The target, a DUF4327 family protein from Oscillatoriales (possibly one domain of it): MTQQVIHPMVKMQRQVRSLVESNLIKPSDSLWKIALLYGDEWPHWKKELLEFGFTTQDPISDLLAVEAWEEE

The starting binder, an antibody Fv numbered sequentially along each chain: VH: QVQLQESGPGLVKPSQTLSLTCSFSGFSLATGDYLVGWIRQPSGKGLEWLAHINPLDAKAYNPSLKSRLTISKDTSKNQVSLKITSVTAADTAVYFCARADISGELKFDWGQGTLVTVSS VL: DIQMTQSTSSLSASVGDRVTITCRASQDVYKHLSWYQQKPGKAVKLLIYYASSLQSGVPSRFSGSGSGTDYTLTISSLQQEDFATYFCLQEYERPWTFGQGTKLEIK

In silico complex, binder last:
């Protein structure tokens, strides 16, 4: 069995969805709010979010609505 | 009522490890609504954020000090601790514990502060 | 790192005066800025969060405004108990950074 490499944004999306389901954050919160929950991992994820066209002020629901991430 | 109380050694010799404890009441780190952190103020100088920790054990450190800092929590005791290794006179400051409410917009509640002096 | 600048380090005013204290950020902090009051021997007290929201229990003579890089704390009618140091904090990006403080002296 070959283990597939998961796109990094799929991993973040899953983690954020879990936080919403746990009521720690709301879909209406801005993506900036995730920084408070990720600690020192946030700068790496912020860079990825910006590269995919998000802003820190966009709602979390915009991240969760992405159904497929574009490969290079 | 929310209360945060810092405790520390008062006096620490250079090159030793400084250990601080924040004991708090009126909230818990067992839920995800709060994080607790440390801020310091050297005499006659500005405030400097050091670190914080949240209920998910996610930690953030000031990059300028990260190699010397360790933050940890004991949720059952309502305590958060900070260690600073290899201290020098530059680490002499009043150290504050602070709680951030993250359930809405970010807000901080501060402890009274504790003075730590690094001296031979 | 985001630098926060408070251009005035000390300010003298009389009871009843309108006082304005300004913080400037080196880049946009998207209103993730708060104002605090520090008195000797007292816990630091939150006044304003999210640039303009008044904290519960804080007198309505305190107000905050601003966006982008420029933020302002205003005391509409200065009282004797307002003698303190005031500083801003940006929480947009770590390391979280503070203004150097403005000491308010009342004549």
């Amino acid at each position: 069995m070959t283990q597939q490499v998961i796109h990094p944004m799929v991993k973040m999306q899953r983690q954020v969805r879990s936080l919403v389901e746990s009521n720690l954050i709301k879909p209406s919160d801005s993506l900036w709010k995730i920084a408070l929950l990720y600690g020192d991992e946030w700068p790496h994820w912020k860079k990825e979010l910006l590269e995919f066209g998000f802003t820190t002020q966009d709602p979390i629901s915009d991240l969760l609505a992405v159904e497929a991430w574009e490969e290079e | 009522q929310v209360q945060l109380q810092e405790s520390g050694p008062g006096l620490v010799k250079p090159s030793q490890t400084l250990s601080l404890t924040c004991s708090f009441s009126g909230f818990s780190l067992a839920t995800g609504d709060y994080l607790v952190g440390w801020i310091r103020q050297p005499s006659g100088k500005g405030l400097e954020w050091l670190a914080h920790i949240n209920p998910l054990d996610a930690k953030a450190y000031n990059p300028s000090l990260k190699s010397r800092l360790t933050i940890s929590k004991d949720t059952s005791k309502n305590q958060v601790s900070l260690k600073i290794t290899s201290v020098t006179a530059a680490d002499t400051a009043v150290y504050f514990c602070a709680r951030a409410d993250i359930s809405g917009e970010l807000k901080f509640d501060w402890g009274q502060g504790t003075l730590v002096t690094v001296s031979s | 790192d985001i630098q926060m600048t408070q251009s005035t380090s000390s300010l003298s005013a009389s009871v009843g005066d309108r006082v304005t204290i300004t913080c400037r950020a080196s880049q946009d902090v998207y209103k993730h800025l708060s104002w605090y009051q520090q008195k000797p021997g007292k816990a630091v007290k939150l006044l304003i969060y999210y640039a303009s929201s008044l904290q519960s229990g804080v007198p309505s003579r305190f107000s905050g405004s601003g966006s982008g890089t420029d933020y302002t704390l205003t005391i509409s009618s200065l009282q004797q108990e307002d003698f303190a140091t005031y500083f801003c904090l940006q929480e947009y990006e770590r390391p979280w950074t503070f203004g150097q403080g403005t000491k308010l002296e009342i004549k």

The site centered on the target's helical Trp32, Lys33, Leu36 and Leu37, with Leu24, Gly39, Asp40, Thr56 and Gln57 in nearby loops. The heavy chain met it mainly through CDR-H2 and CDR-H3, the light chain through CDR-L1 and CDR-L3. Every structure and binding outcome here was computed, not measured.

The first candidate, heavy-chain N54D/light-chain E91G, was predicted to underperform the starting design. Asn54 in CDR-H2 had hydrogen-bonded to the target's Leu37 backbone, and Glu91 in CDR-L3 had made a backbone hydrogen bond to its Trp32. Both replacements only grazed the target, so either could have been responsible.

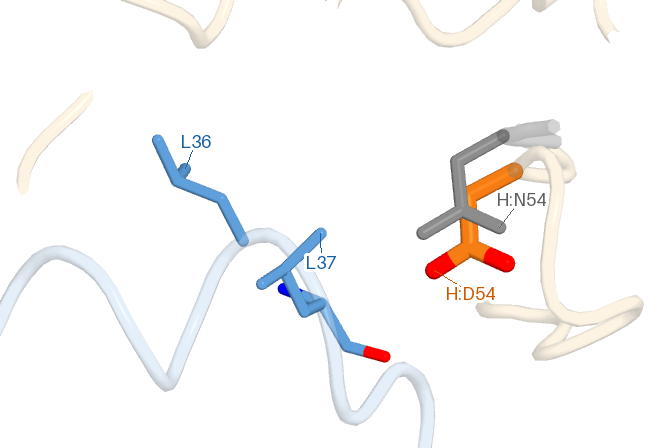
Heavy-chain N54D near Leu36 and Leu37, with the old side chain gray, the new one orange and target residues blue. Here and below, any dashes link polar atoms that lie close in one sampled model; the description keeps to bonds found in a majority of the models.

Heavy-chain N54D/I102Y bound more loosely in the model. In CDR-H3, Tyr102 kept isoleucine's backbone hydrogen bond to the target's Lys33 and spread from Leu36 onto Lys33 and Leu37. Asp54 again lacked the Leu37 bond, perhaps because aspartate cannot donate to a backbone carbonyl as asparagine can.

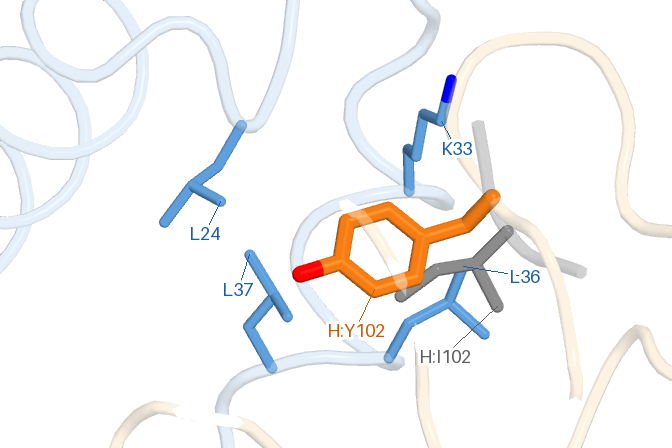
Heavy-chain I102Y beside the target's Leu24, Lys33, Leu36 and Leu37.

Heavy-chain L56P seemed not to matter for predicted binding. Proline gave up leucine's contact with the target's Leu24, and heavy-chain Asn54 lost its Leu37 bond. Heavy-chain Ile102 reached Leu24 instead, which may have compensated.

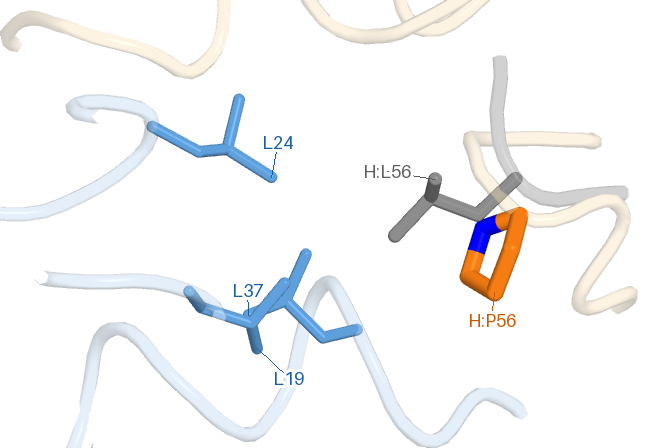
Heavy-chain L56P near the target's Leu19, Leu24 and Leu37.

In silico, the affinity of heavy-chain Y61E declined. Tyr61 in CDR-H2 had made a backbone hydrogen bond to the target's Asp40, whereas glutamate found no lasting contact, plausibly because the acids repelled. The binder shifted, gaining a salt bridge from heavy-chain Asp33 to the target's Lys33 but losing backbone bonds from heavy-chain Lys59 and Ile102.

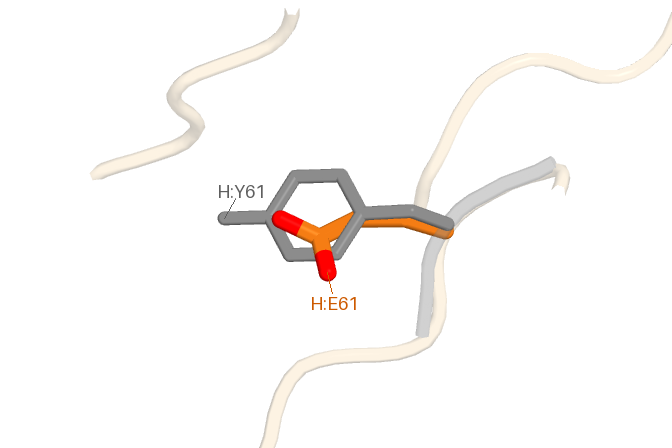
Heavy-chain Y61E, with the old binder laid onto the new pose and no target residue close enough to draw.

With heavy-chain P55F, the modeled association improved, and this candidate became the running best. Proline had made no consistent contact from this CDR-H2 position, but phenylalanine lay against the target's Leu19 and Leu37. Heavy-chain Asp33 and Leu56 also picked up Leu24 and Leu37, respectively. Covering these leucines with a nonpolar ring probably explained the gain.

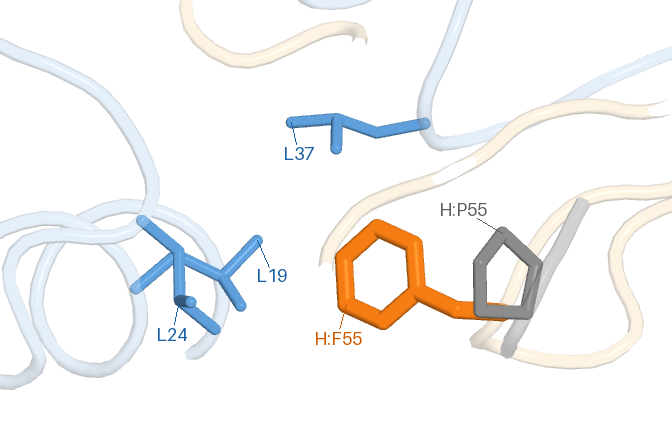
Heavy-chain P55F with the target's Leu19, Leu24 and Leu37.

Predicted binding with heavy-chain Y61F held, and the running best stood. The backbone bond to the target's Asp40 survived, suggesting that tyrosine's hydroxyl contributed little.

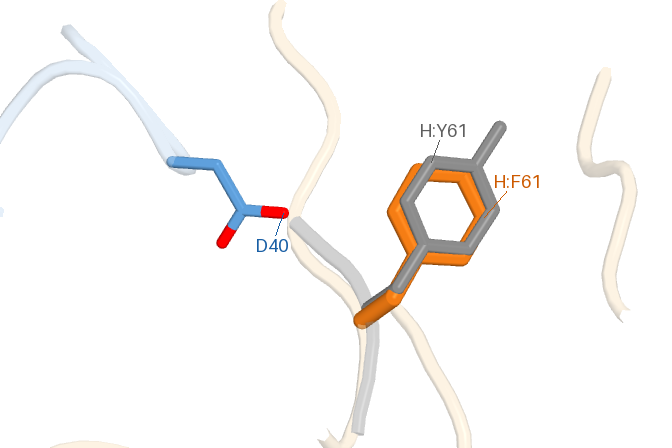
Heavy-chain Y61F beside the target's Asp40.

Heavy-chain F55W/light-chain Y92W fell far below the running best in the predictions. Trp55 kept the target's Leu37 but lost Leu19. In CDR-L3, Trp92 rested against the target's Trp32 and Thr56 without tyrosine's hydrogen bonds to them. One or both larger rings may have fitted poorly.

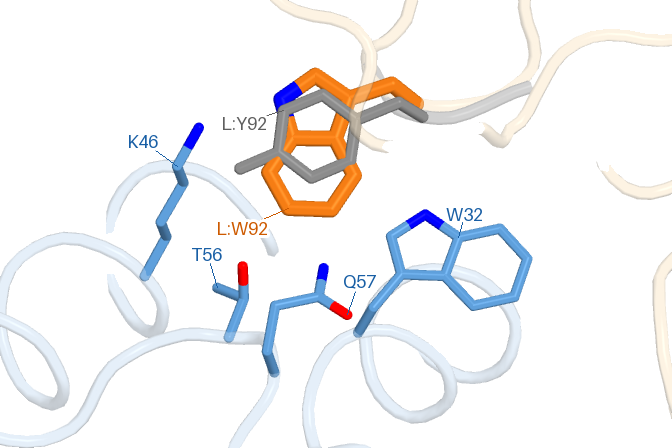
Light-chain Y92W among the target's Trp32, Lys46, Thr56 and Gln57.

Heavy-chain A58K/light-chain R94Y was computed to bind more tightly and became the running best. In CDR-H2, Ala58 had touched only the target's Tyr38; lysine stretched along Leu37 and Tyr38 to form a salt bridge with Glu41. In CDR-L3, Tyr94 kept arginine's hydrogen bond to the target's Ala35 backbone, lost the one to Gly39, and nestled against Ala35, Gly39 and Trp42. Either substitution could have helped.

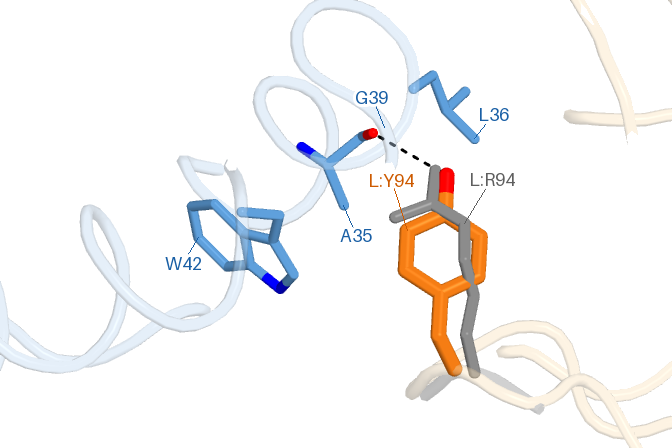
Light-chain R94Y with the target's Ala35, Leu36, Gly39 and Trp42.

Heavy-chain Y61T appeared to make no difference to modeled binding. Threonine also preserved the backbone bond to the target's Asp40, so the ring itself looked dispensable, and the earlier trouble with glutamate more likely came from charge.

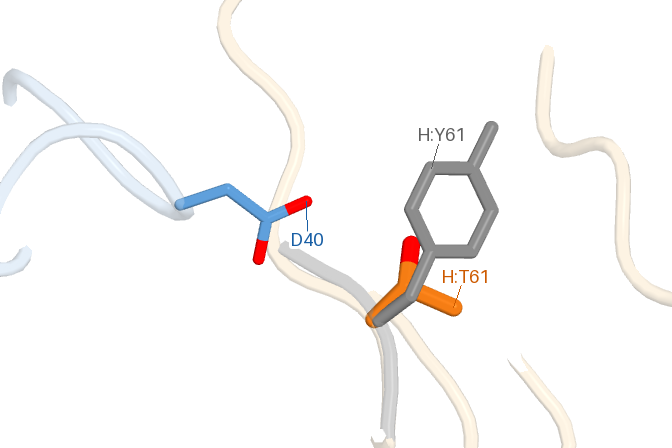
Heavy-chain Y61T beside the target's Asp40.

The computed affinity of heavy-chain S103A/light-chain Y50Q was on par with the running best. In CDR-H3, serine and alanine both merely skimmed the target's Leu24, Lys26 and Lys33. In CDR-L2, neither tyrosine nor glutamine engaged the target, so little was at stake.

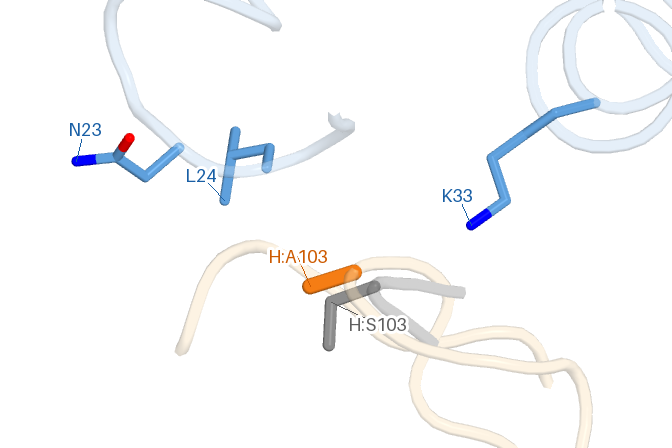
Heavy-chain S103A near the target's Asn23, Leu24 and Lys33.

With heavy-chain N54Y/light-chain W96D, the predicted association deteriorated sharply, and the binder could not be placed reliably. Asn54 had been bonding to the backbone of the target's Leu36 and Leu37, while Trp96 in CDR-L3 covered Leu36. Crowding at the first position or a charge against leucine at the second might have been the cause.

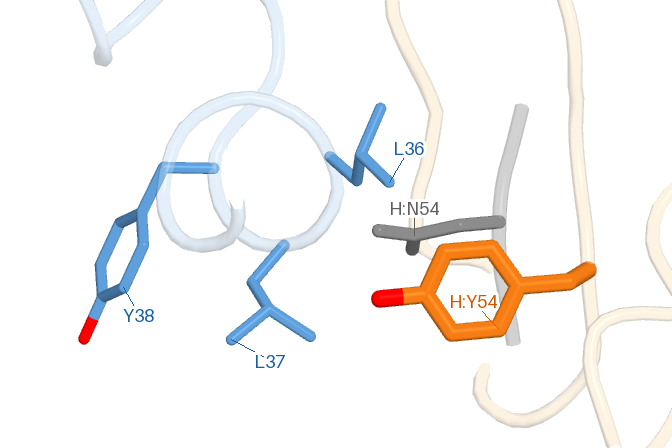
Heavy-chain N54Y laid onto the earlier design's pose, near the target's Leu36, Leu37 and Tyr38.

Binding with light-chain Y94N held in the model, and the running best kept tyrosine. Asparagine surrendered the contacts with the target's Ala35, Gly39 and Trp42 and only brushed Asp40. The contacts did not explain this tolerance, which hinted that heavy-chain Lys58 had mattered more in the earlier pair.

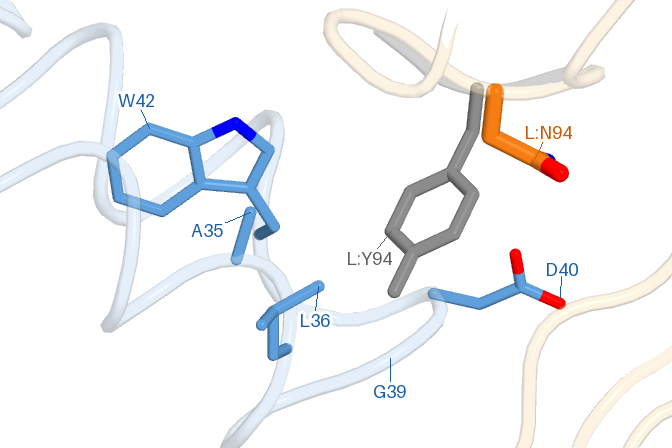
Light-chain Y94N near the target's Ala35, Gly39, Asp40 and Trp42.

Heavy-chain K59N/L106Y was predicted to underperform the running best by a wide margin. Asn59 retained the backbone pairing with the target's Asp40, although a positive charge near that acid was gone. In CDR-H3, Tyr106 added the target's Lys33 to leucine's contacts with Trp32 and Leu36, but heavy-chain Gly104 lost its backbone bond to Lys33. The extra bulk may have disturbed the loop.

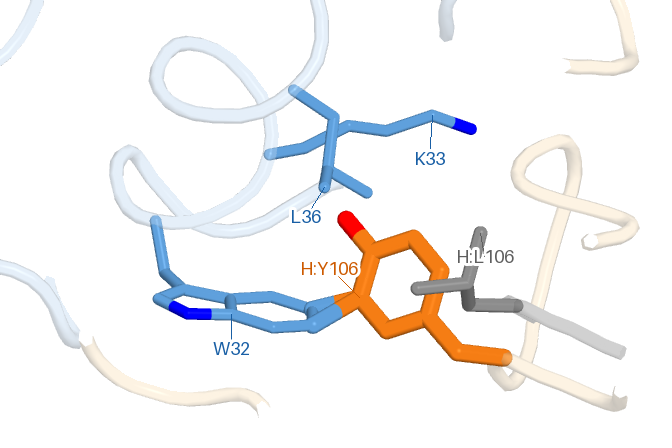
Heavy-chain L106Y against the target's Trp32, Lys33 and Leu36.

Heavy-chain G32L/light-chain Y94F was expected to bind much like the running best, which stayed in place. Leu32 in CDR-H1 reached the target's Leu24, where glycine had offered nothing. Phe94 lost tyrosine's Ala35 bond and its other contacts. The effects could have canceled, or both been small.

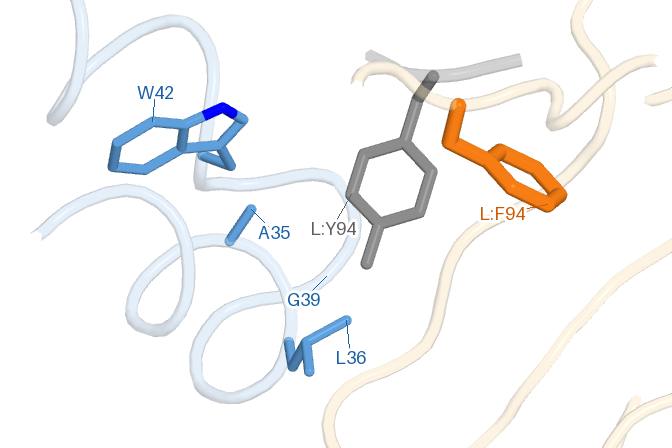
Light-chain Y94F near the target's Ala35, Leu36, Gly39 and Trp42.

Light-chain Y30D/Y94E seemed to hurt predicted binding badly. In CDR-L1, Asp30 kept little of tyrosine's contact with the target's Gln57. Glu94 lost tyrosine's contacts and sat close to the target's Asp40. Since neutral asparagine had been tolerated there, repulsion was a likelier culprit than those lost contacts, though Asp30 may have contributed.

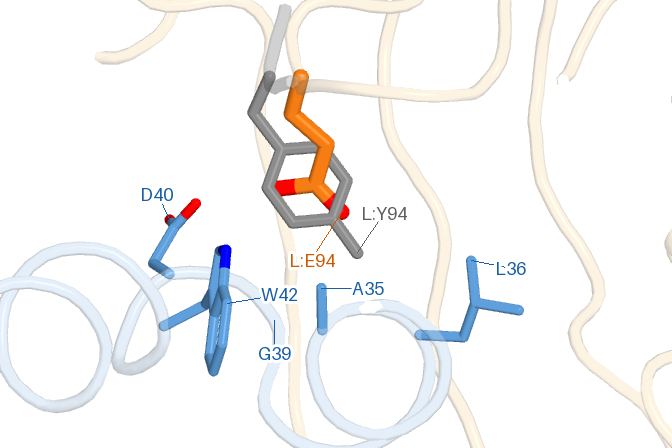
Light-chain Y94E near the target's Ala35, Gly39, Asp40 and Trp42.

In silico, the affinity of heavy-chain D33A/light-chain E93D improved, making it the running best. In CDR-H1, Ala33 kept the contact with the target's Leu24 while removing a charge beside it, and heavy-chain Ser103 settled against that leucine too. In CDR-L3, the shorter Asp93 preserved glutamate's salt bridge to the target's Lys46 and added a hydrogen bond to Trp42. Both changes were plausible contributors.

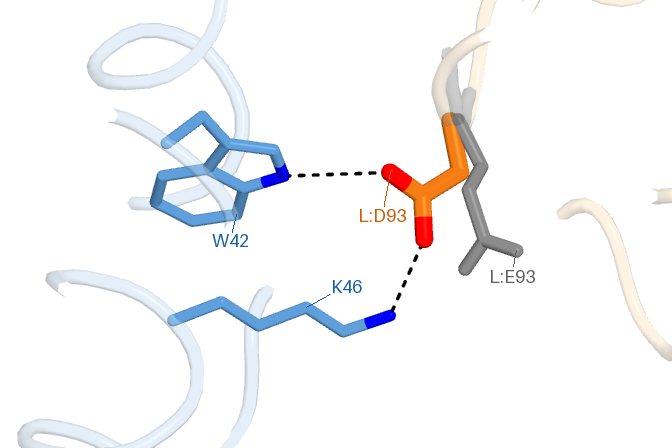
Light-chain E93D with the target's Trp42 and Lys46.

With heavy-chain L35K/G104D, the modeled association weakened greatly. Leu35 in CDR-H1 had touched the target's Leu36, and Gly104 in CDR-H3 had made a backbone bond to Lys33. Neither charged replacement stayed in contact, and heavy-chain Asn54 and Phe55 lost hold of Leu37. Lysine probably suited the nonpolar surface poorly, and the loop may have needed glycine's small size.

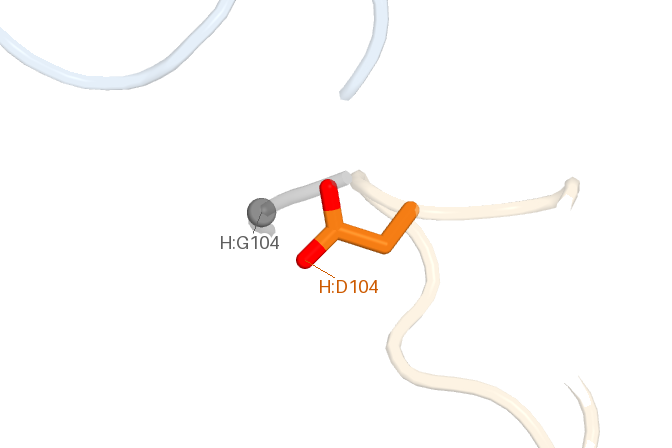
Heavy-chain G104D, with the old binder laid onto the new pose and no target residue close enough to draw.

The best design overall carried heavy-chain D33A/P55F/A58K and light-chain E93D/R94Y. It was predicted to bind far better than the start, with a confidently modeled interface.

Its sequence: VH: QVQLQESGPGLVKPSQTLSLTCSFSGFSLATGAYLVGWIRQPSGKGLEWLAHINFLDKKAYNPSLKSRLTISKDTSKNQVSLKITSVTAADTAVYFCARADISGELKFDWGQGTLVTVSS VL: DIQMTQSTSSLSASVGDRVTITCRASQDVYKHLSWYQQKPGKAVKLLIYYASSLQSGVPSRFSGSGSGTDYTLTISSLQQEDFATYFCLQEYDYPWTFGQGTKLEIK

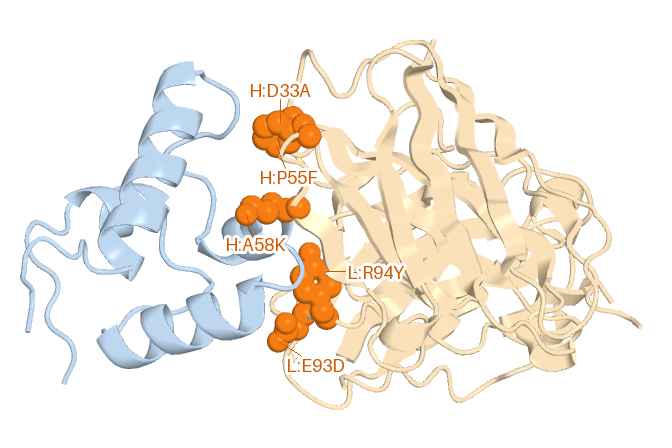
The whole final complex, with the target pale blue, the binder pale orange and side chains that differ from the start as orange spheres.

The predictions favored nonpolar cover for the target's leucines: heavy-chain Phe55 over Leu19, Leu24 and Leu37, and heavy-chain Leu35, Ile102 and Leu106 with light-chain Trp96 around Leu36. Only Phe55's benefit was shown by a single substitution. Around that core, the best design offered heavy-chain Lys58 to the target's Glu41 and light-chain Asp93 to Trp42 and Lys46. It also kept the hydrogen bonds of heavy-chain Asn54 and Gly104 and light-chain Glu91 and Tyr92.

Heavy-chain position 61 and light-chain position 94 accepted both aromatic and small neutral residues, but the predictions disfavored acids at these spots near the target's Asp40. They also argued against new charges facing Leu36 and Leu37, and against bulkier residues at heavy-chain Phe55 and Leu106 or light-chain Tyr92, although those warnings came from paired substitutions.